Design review of a minibinder against the bacterial ATP synthase epsilon chain

The binder covers a face of the bacterial ATP synthase epsilon chain built mainly from beta strands, where hydrophobic side chains lie among charged ones, with loops and part of a helix at the border. It is a helical protein of 80 residues and meets this surface with its third and fourth helices and the loop between them.

Target sequence: MLTLEIVTPEGKAYTKEVEDVVLPTAEGEIDILPGHQPLITVIEAGEVQAGTGSGREFLAVDKGFARVLGDAVSVLTEGAIDVAEIDLSQVEEAQKRAEEALERAKNEKMDPAEIEKLEAVARFAIAQQLVKKRR

Starting binder sequence: PSVEELYRELKEEAYEILKKELGDGVEEGVETLVQMFKEGASREEVGEYLFVKYQGKPVENIARAYKEVMEAMIRARRLM

Structure prediction before any mutation:
Amino acid sequence: MLTLEIVTPEGKAYTKEVEDVVLPTAEGEIDILPGHQPLITVIEAGEVQAGTGSGREFLAVDKGFARVLGDAVSVLTEGAIDVAEIDLSQVEEAQKRAEEALERAKNEKMDPAEIEKLEAVARFAIAQQLVKKRR
Amino acid sequence: PSVEELYRELKEEAYEILKKELGDGVEEGVETLVQMFKEGASREEVGEYLFVKYQGKPVENIARAYKEVMEAMIRARRLM
């Protein structure tokens, strides 16, 4: 068994004992099984899958990092949400608001940090929609 | 405030953050973070550094340190 923790700066978004974890890396999806050698990798915005005794669970994650060490799989990401909890209407609206704010920023002086935050909101909203529509 | 005062204040803040979340022996990490700030390191580079440097620490503590350091860097950048 692996212990999967998905953590955001706001706290722990997911923690569970699982049979495997599929991580979305820049080089494709990788499946982590018990006994996997130590690994640190960048993860892309996309889908984390966890194999449980009752089936598979799916989470949408933002860009981040994953660490495999012993039977612990730790994910540090800016955002994470269980696919079952995604509301497409709300996510589509959040994407639209973020994109509109970014468009206004072209004509105004906006702090680069605020622009980065808005871009992250839009990126994660897109990832959530893609993962939800697949499931 | 002068650029040198901003660097010193960032160093002090980063030390308090890393000490609180990651414990003793964080001086090297603090110096590296200040240097990364001077060089314009991205959010991703800062996150990667902390996640790798402190890979033996609880991931929740690394995440909080990352959030607080990024907030401190953003505040410092706004004052420049």

The structures and effects on binding described here are a prediction model's estimates, presumably sensible but never measured. Every substitution is in the binder, and each variant is made from and compared with the best design so far.

E44->L replaces a helix 3 glutamate that forms a salt bridge with target K63. Predicted affinity rises, and the substitution is kept. The leucine only grazes target F65 and E116, so the gain may come from removing a charge beside an aromatic ring more than from new packing.

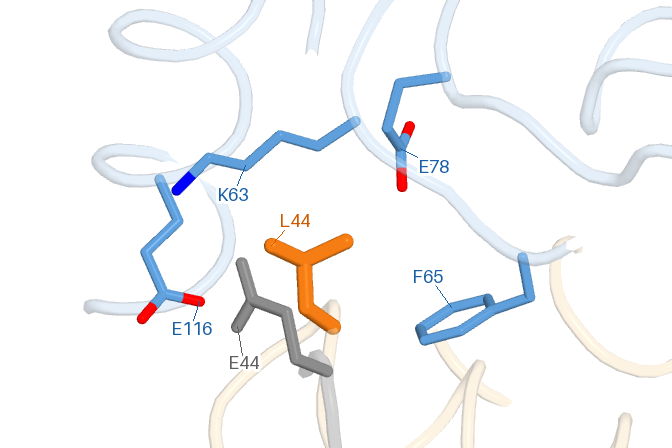
E44->L near target K63, F65, E78 and E116, with the old side chain gray, the new one orange and target residues blue. In every panel, a dashed line is a polar contact in that particular model; the text counts only contacts that most of the models share.

I74->E puts an acid in helix 4 where isoleucine rests against target A113. This variant is predicted to bind worse. The glutamate finds no lasting partner, which suggests that a useful nonpolar contact has been given up.

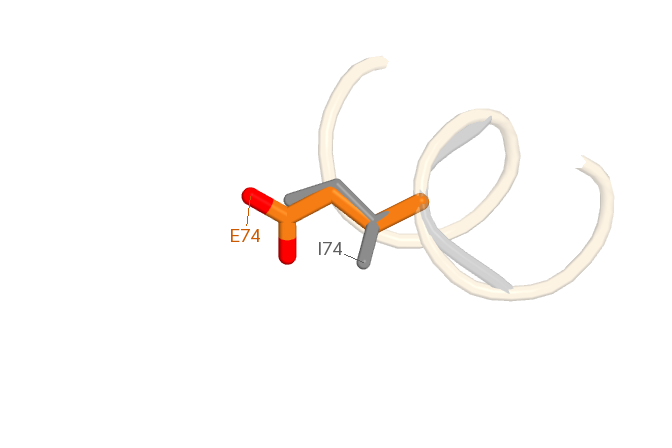
I74->E, with the old binder laid onto the new pose.

L44->E/Y66->D restores the glutamate near target F65 and removes a helix 4 tyrosine that lies against target P9 and hydrogen-bonds to target E78. Predicted affinity falls sharply, and the binder can no longer be placed reliably. The starting design docks with E44, so the aspartate is the likelier cause, perhaps through lost ring packing and repulsion from target E78.

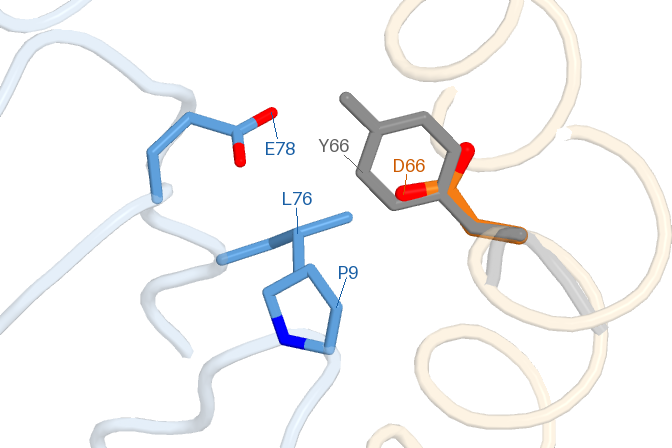
Y66->D laid onto the earlier pose, beside target P9, L76 and E78.

In R43->K/K67->Y, the original arginine pairs with target E78 and has a backbone hydrogen bond with target E116, while the original lysine touches target P9 and pairs with target E10. Predicted affinity is lower. Both salt bridges vanish, although the tyrosine reaches target P9, L76, E78 and the T77 backbone. The binder shifts and loses contacts with target I40 and R67, which probably outweighs what the ring adds.

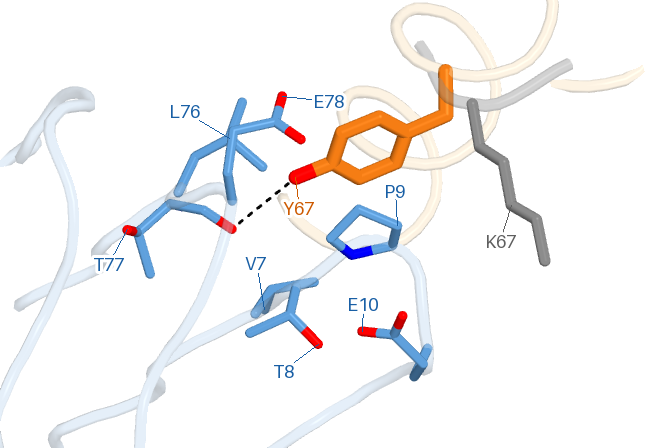
K67->Y among target P9, E10, L76, T77 and E78.

R77->K/R78->E changes two helix 4 arginines, the first without a stable target contact, the second currently paired with target E114. The combination is expected to reduce affinity. Neither new residue engages the target, and binder I74 leaves target A113. Reversing a charge near an acidic stretch of the target is a plausible cause.

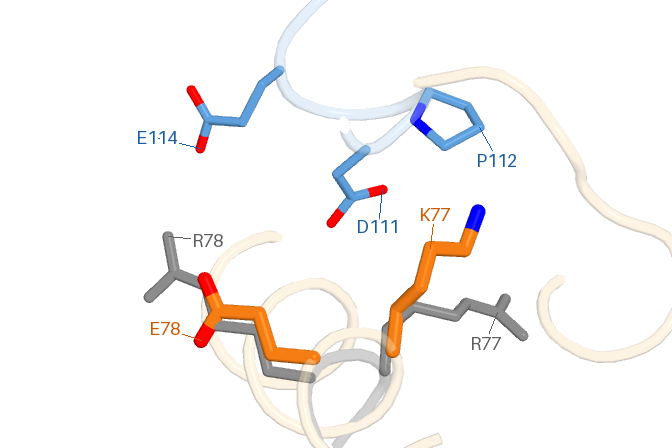
R77->K/R78->E near target D111, P112 and E114.

I74->V/R77->F shortens the side chain on target A113 and makes the unengaged arginine aromatic. The variant is predicted to bind much worse. Valine only brushes target D111 and A113, and phenylalanine finds no partner. Looser packing may contribute, but hardly explains so large a drop.

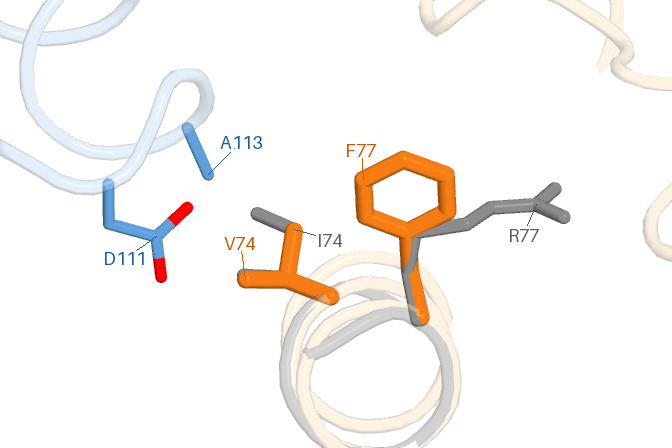
I74->V/R77->F near target D111 and A113, with the old binder laid onto the new pose.

Y54->F takes the hydroxyl off a helix 3 tyrosine in marginal contact with target R67. Predicted affinity falls. The ring keeps that marginal contact, while binder I74 again loses target A113. Nothing local accounts for the result.

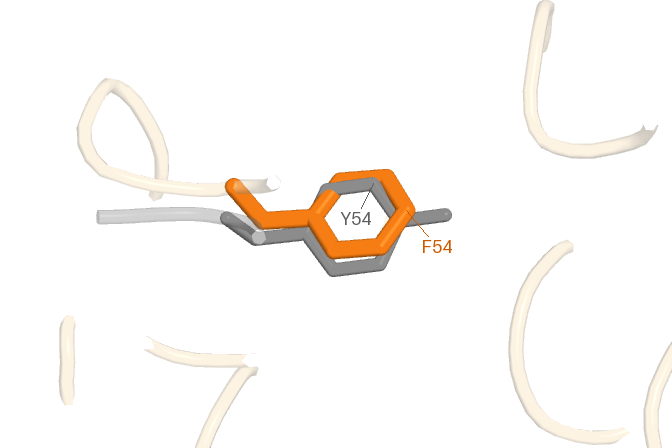
Y54->F, with no target residue near enough to draw.

V59->H/I74->Y enlarges two helix 4 residues, the valine seated on target E5, V7 and S74 and the isoleucine on target A113. Predicted affinity is far lower, and no dependable binding arrangement emerges. Either ring may be too bulky for its site, but their effects cannot be separated.

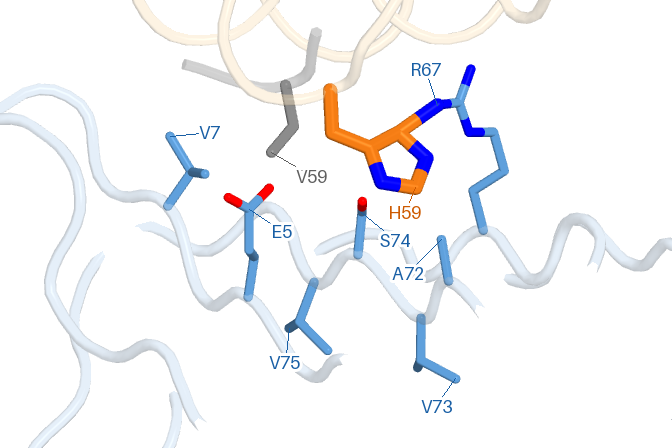
V59->H among target E5, V7, R67 and S74.

R77->V changes only the arginine that has no persistent contact with the target. It is expected to reduce affinity greatly, and the binder's placement becomes uncertain. Interface contacts offer no explanation, though valine's poor fit to helices could unsettle helix 4.

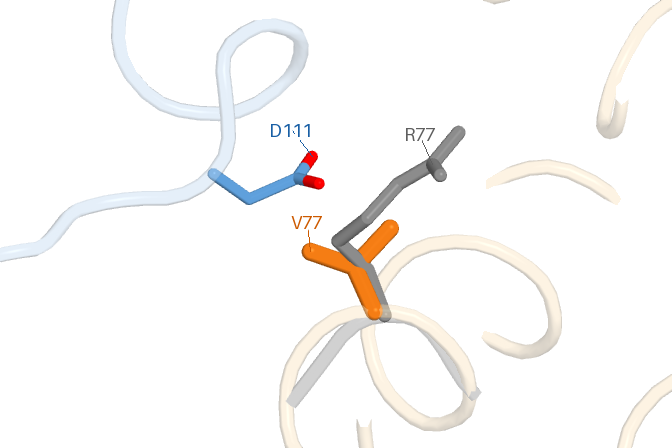
R77->V laid onto the earlier pose, near target D111.

E16->R/G47->M alters a helix 1 glutamate that does not engage the target and a helix 3 glycine that just reaches target F65. Predicted affinity is much higher, and both substitutions join L44 in the best design so far. The methionine spreads across target F65, L76, T77 and E78, and binder L44 now leans on target K63. Since R16 makes no lasting contact, filling the space above the glycine is the likely gain, though neither change is tested alone.

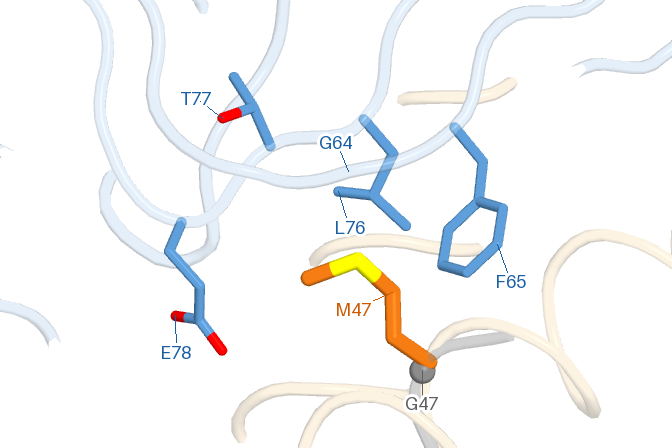
G47->M against target G64, F65, L76, T77 and E78.

L44->I/E48->M varies the leucine on target K63 and a helix 3 glutamate lying against target F65. Predicted affinity is essentially unchanged, and the pair is not adopted. Both new side chains touch target F65, so extra hydrophobic surface here seems to add little.

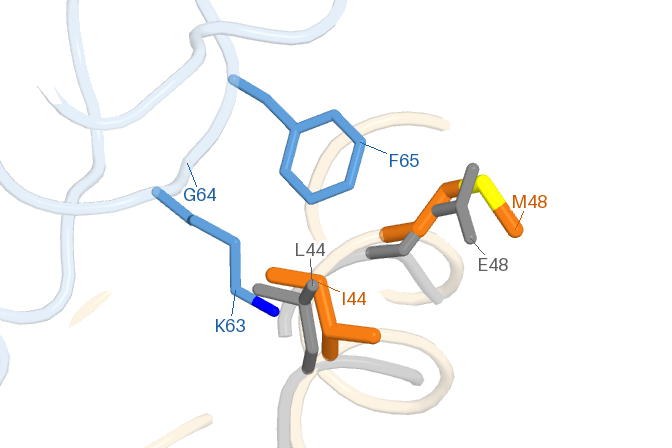
L44->I/E48->M beside target K63, G64 and F65.

L44->D/F51->M replaces that same leucine and a helix 3 phenylalanine nestled among target I40, F65, A66, R67 and L76. The result is predicted to bind worse. Aspartate forms a salt bridge with target K63, but methionine retains only target F65 and L76. Losing the ring's broad coverage probably hurts, and the acid may too, given that leucine outperforms glutamate at 44.

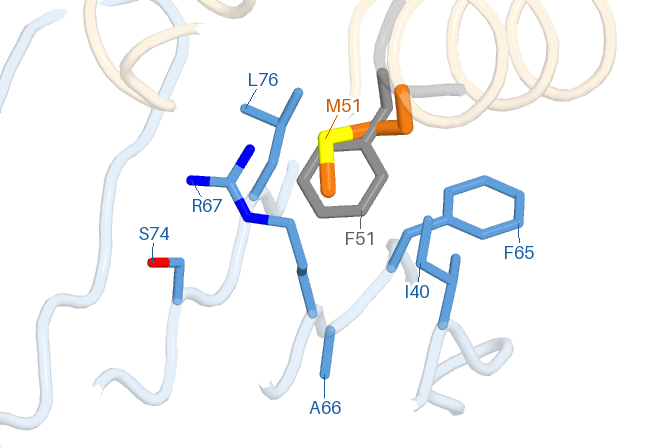
F51->M among target I40, F65, A66, R67 and L76.

M47->Q/Q55->M exchanges the methionine spanning target F65 and L76 to E78, along with a loop glutamine that touches target I40 and shares a backbone hydrogen bond with target R67. Predicted affinity is lower. M55 preserves the loop contacts, whereas Q47 loses target T77 and E78, and binder A63 parts from target V7. A polar amide probably suits this largely nonpolar patch less well.

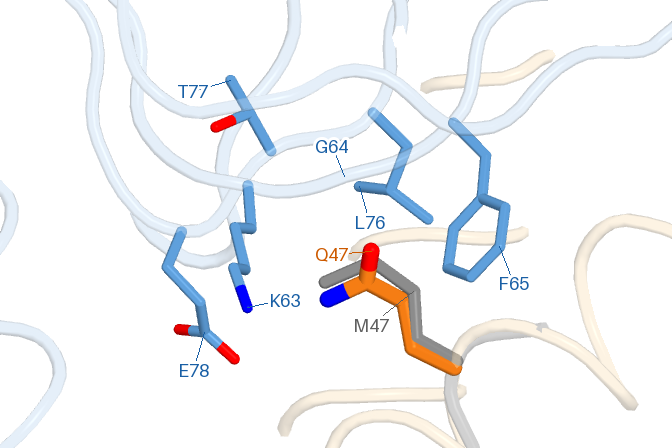
M47->Q near target F65, L76, T77 and E78.

Y7->E replaces a helix 1 tyrosine with no regular target contact. Predicted affinity holds level, and the change is left out. The glutamate is equally uninvolved, as fits a position outside the interface.

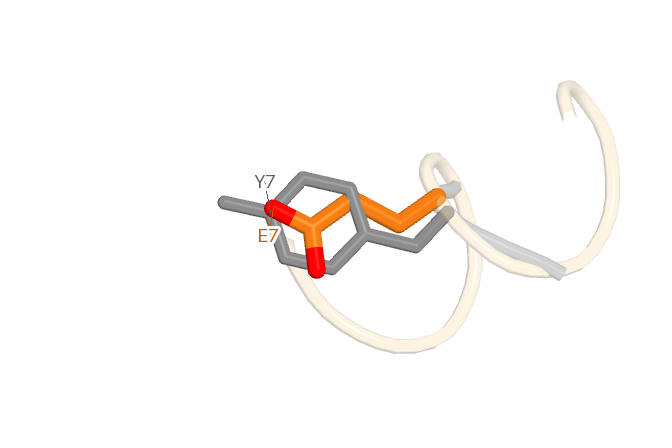
Y7->E, with no target residue within drawing distance.

Y66->W enlarges the ring that sits on target P9 and E78 and hydrogen-bonds to the latter. This is expected to reduce affinity. Tryptophan touches both residues but lacks the hydrogen bond, while binder M47 loses target E78 and binder A63 loses target V7. Tyrosine's hydroxyl and its size may both matter.

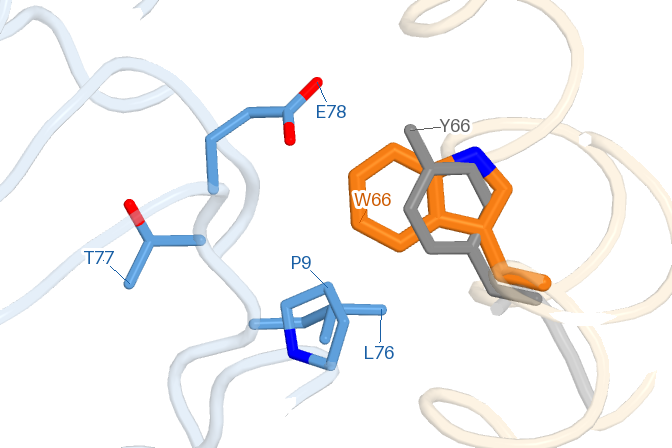
Y66->W beside target P9, L76, T77 and E78.

E48->Y/K57->R changes the glutamate on target F65 and a loop lysine joined to target R67 by a backbone hydrogen bond. The variant is predicted to bind about as well and is not carried forward. Tyrosine stays on target F65 and the new arginine disengages. Binder Q55 gains packing against target R67, but it and binder F51 lose target I40, so gains and losses may cancel.

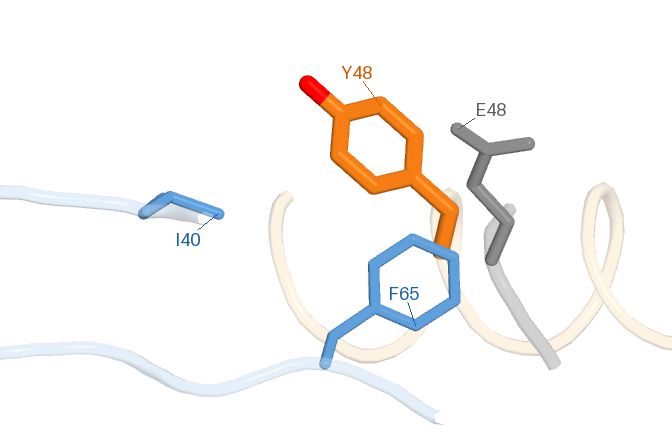
E48->Y near target I40 and F65.

E48->Q removes just the charge from that neighbor of target F65. Predicted affinity scarcely moves, so E48 stays. Glutamine makes the same contact, implying that the charge is unimportant.

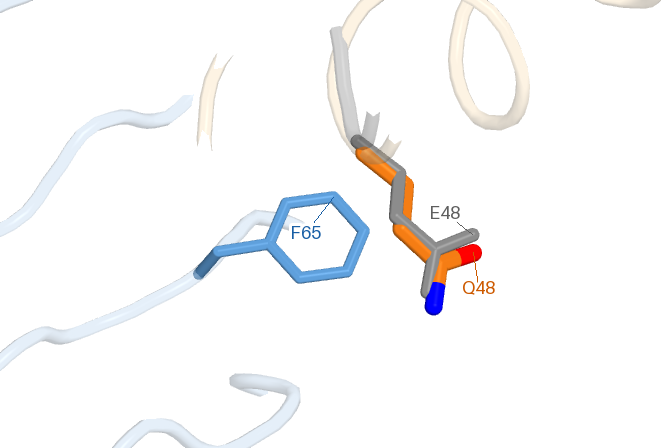
E48->Q beside target F65.

K67->R keeps a positive charge where lysine meets target P9 and pairs with target E10. No real change in affinity is predicted, and lysine is retained. Arginine still touches target P9 and trades the salt bridge for a hydrogen bond to that proline's backbone, apparently an even exchange.

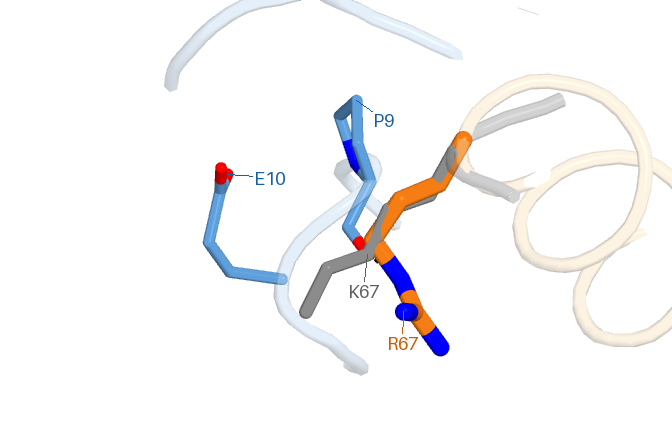
K67->R next to target P9 and E10.

L44->G/M47->Y strips away the side chain on target K63 and puts a ring where methionine covers target F65, L76, T77 and E78. Predicted affinity falls steeply. Glycine only skims target F65, tyrosine reaches just target F65 and L76, and binder A63 leaves target V7. A rigid ring may follow this surface poorly, and glycine may also loosen helix 3.

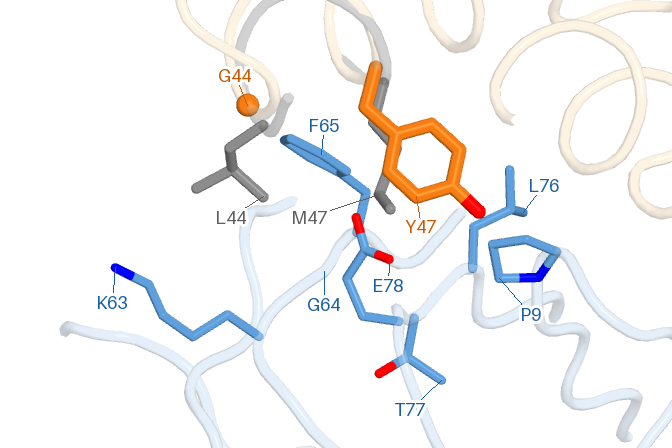
L44->G/M47->Y among target K63, F65, L76, T77 and E78.

The best design overall carries E16->R/E44->L/G47->M. It is predicted to bind far better than the starting design, with a confidently modelled interface.

Its sequence: PSVEELYRELKEEAYRILKKELGDGVEEGVETLVQMFKEGASRLEVMEYLFVKYQGKPVENIARAYKEVMEAMIRARRLM

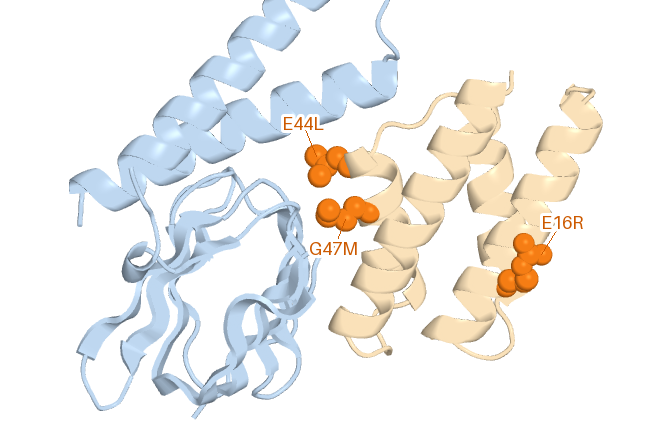
The whole complex, with the target pale blue, the binder pale orange and the side chains from E16->R/E44->L/G47->M as orange spheres.

The predictions favor a binder whose helix 3 covers target F65 and L76 with nonpolar side chains: flexible methionine at 47 and phenylalanine at 51, though the evidence for both comes from paired substitutions. Beside them, position 44 does better with leucine than with an acid, even one that pairs with target K63. On helix 4 they favor tyrosine at 66, hydrogen-bonded to target E78, isoleucine at 74 against target A113, and probably a compact valine at 59.

Around this core, the favored design sets positive residues at 43, 67 and 78 opposite target E78, E10 and D111, and its loop holds target I40 and R67. Binder position 48 tolerates varied side chains, 7 accepts glutamate and 67 accepts arginine. The predictions argue against acids at 66, 74 and probably 78, and against variants with glutamine or tyrosine at 47. They also favor leaving binder Y54 and R77 alone, little as these residues touch the target.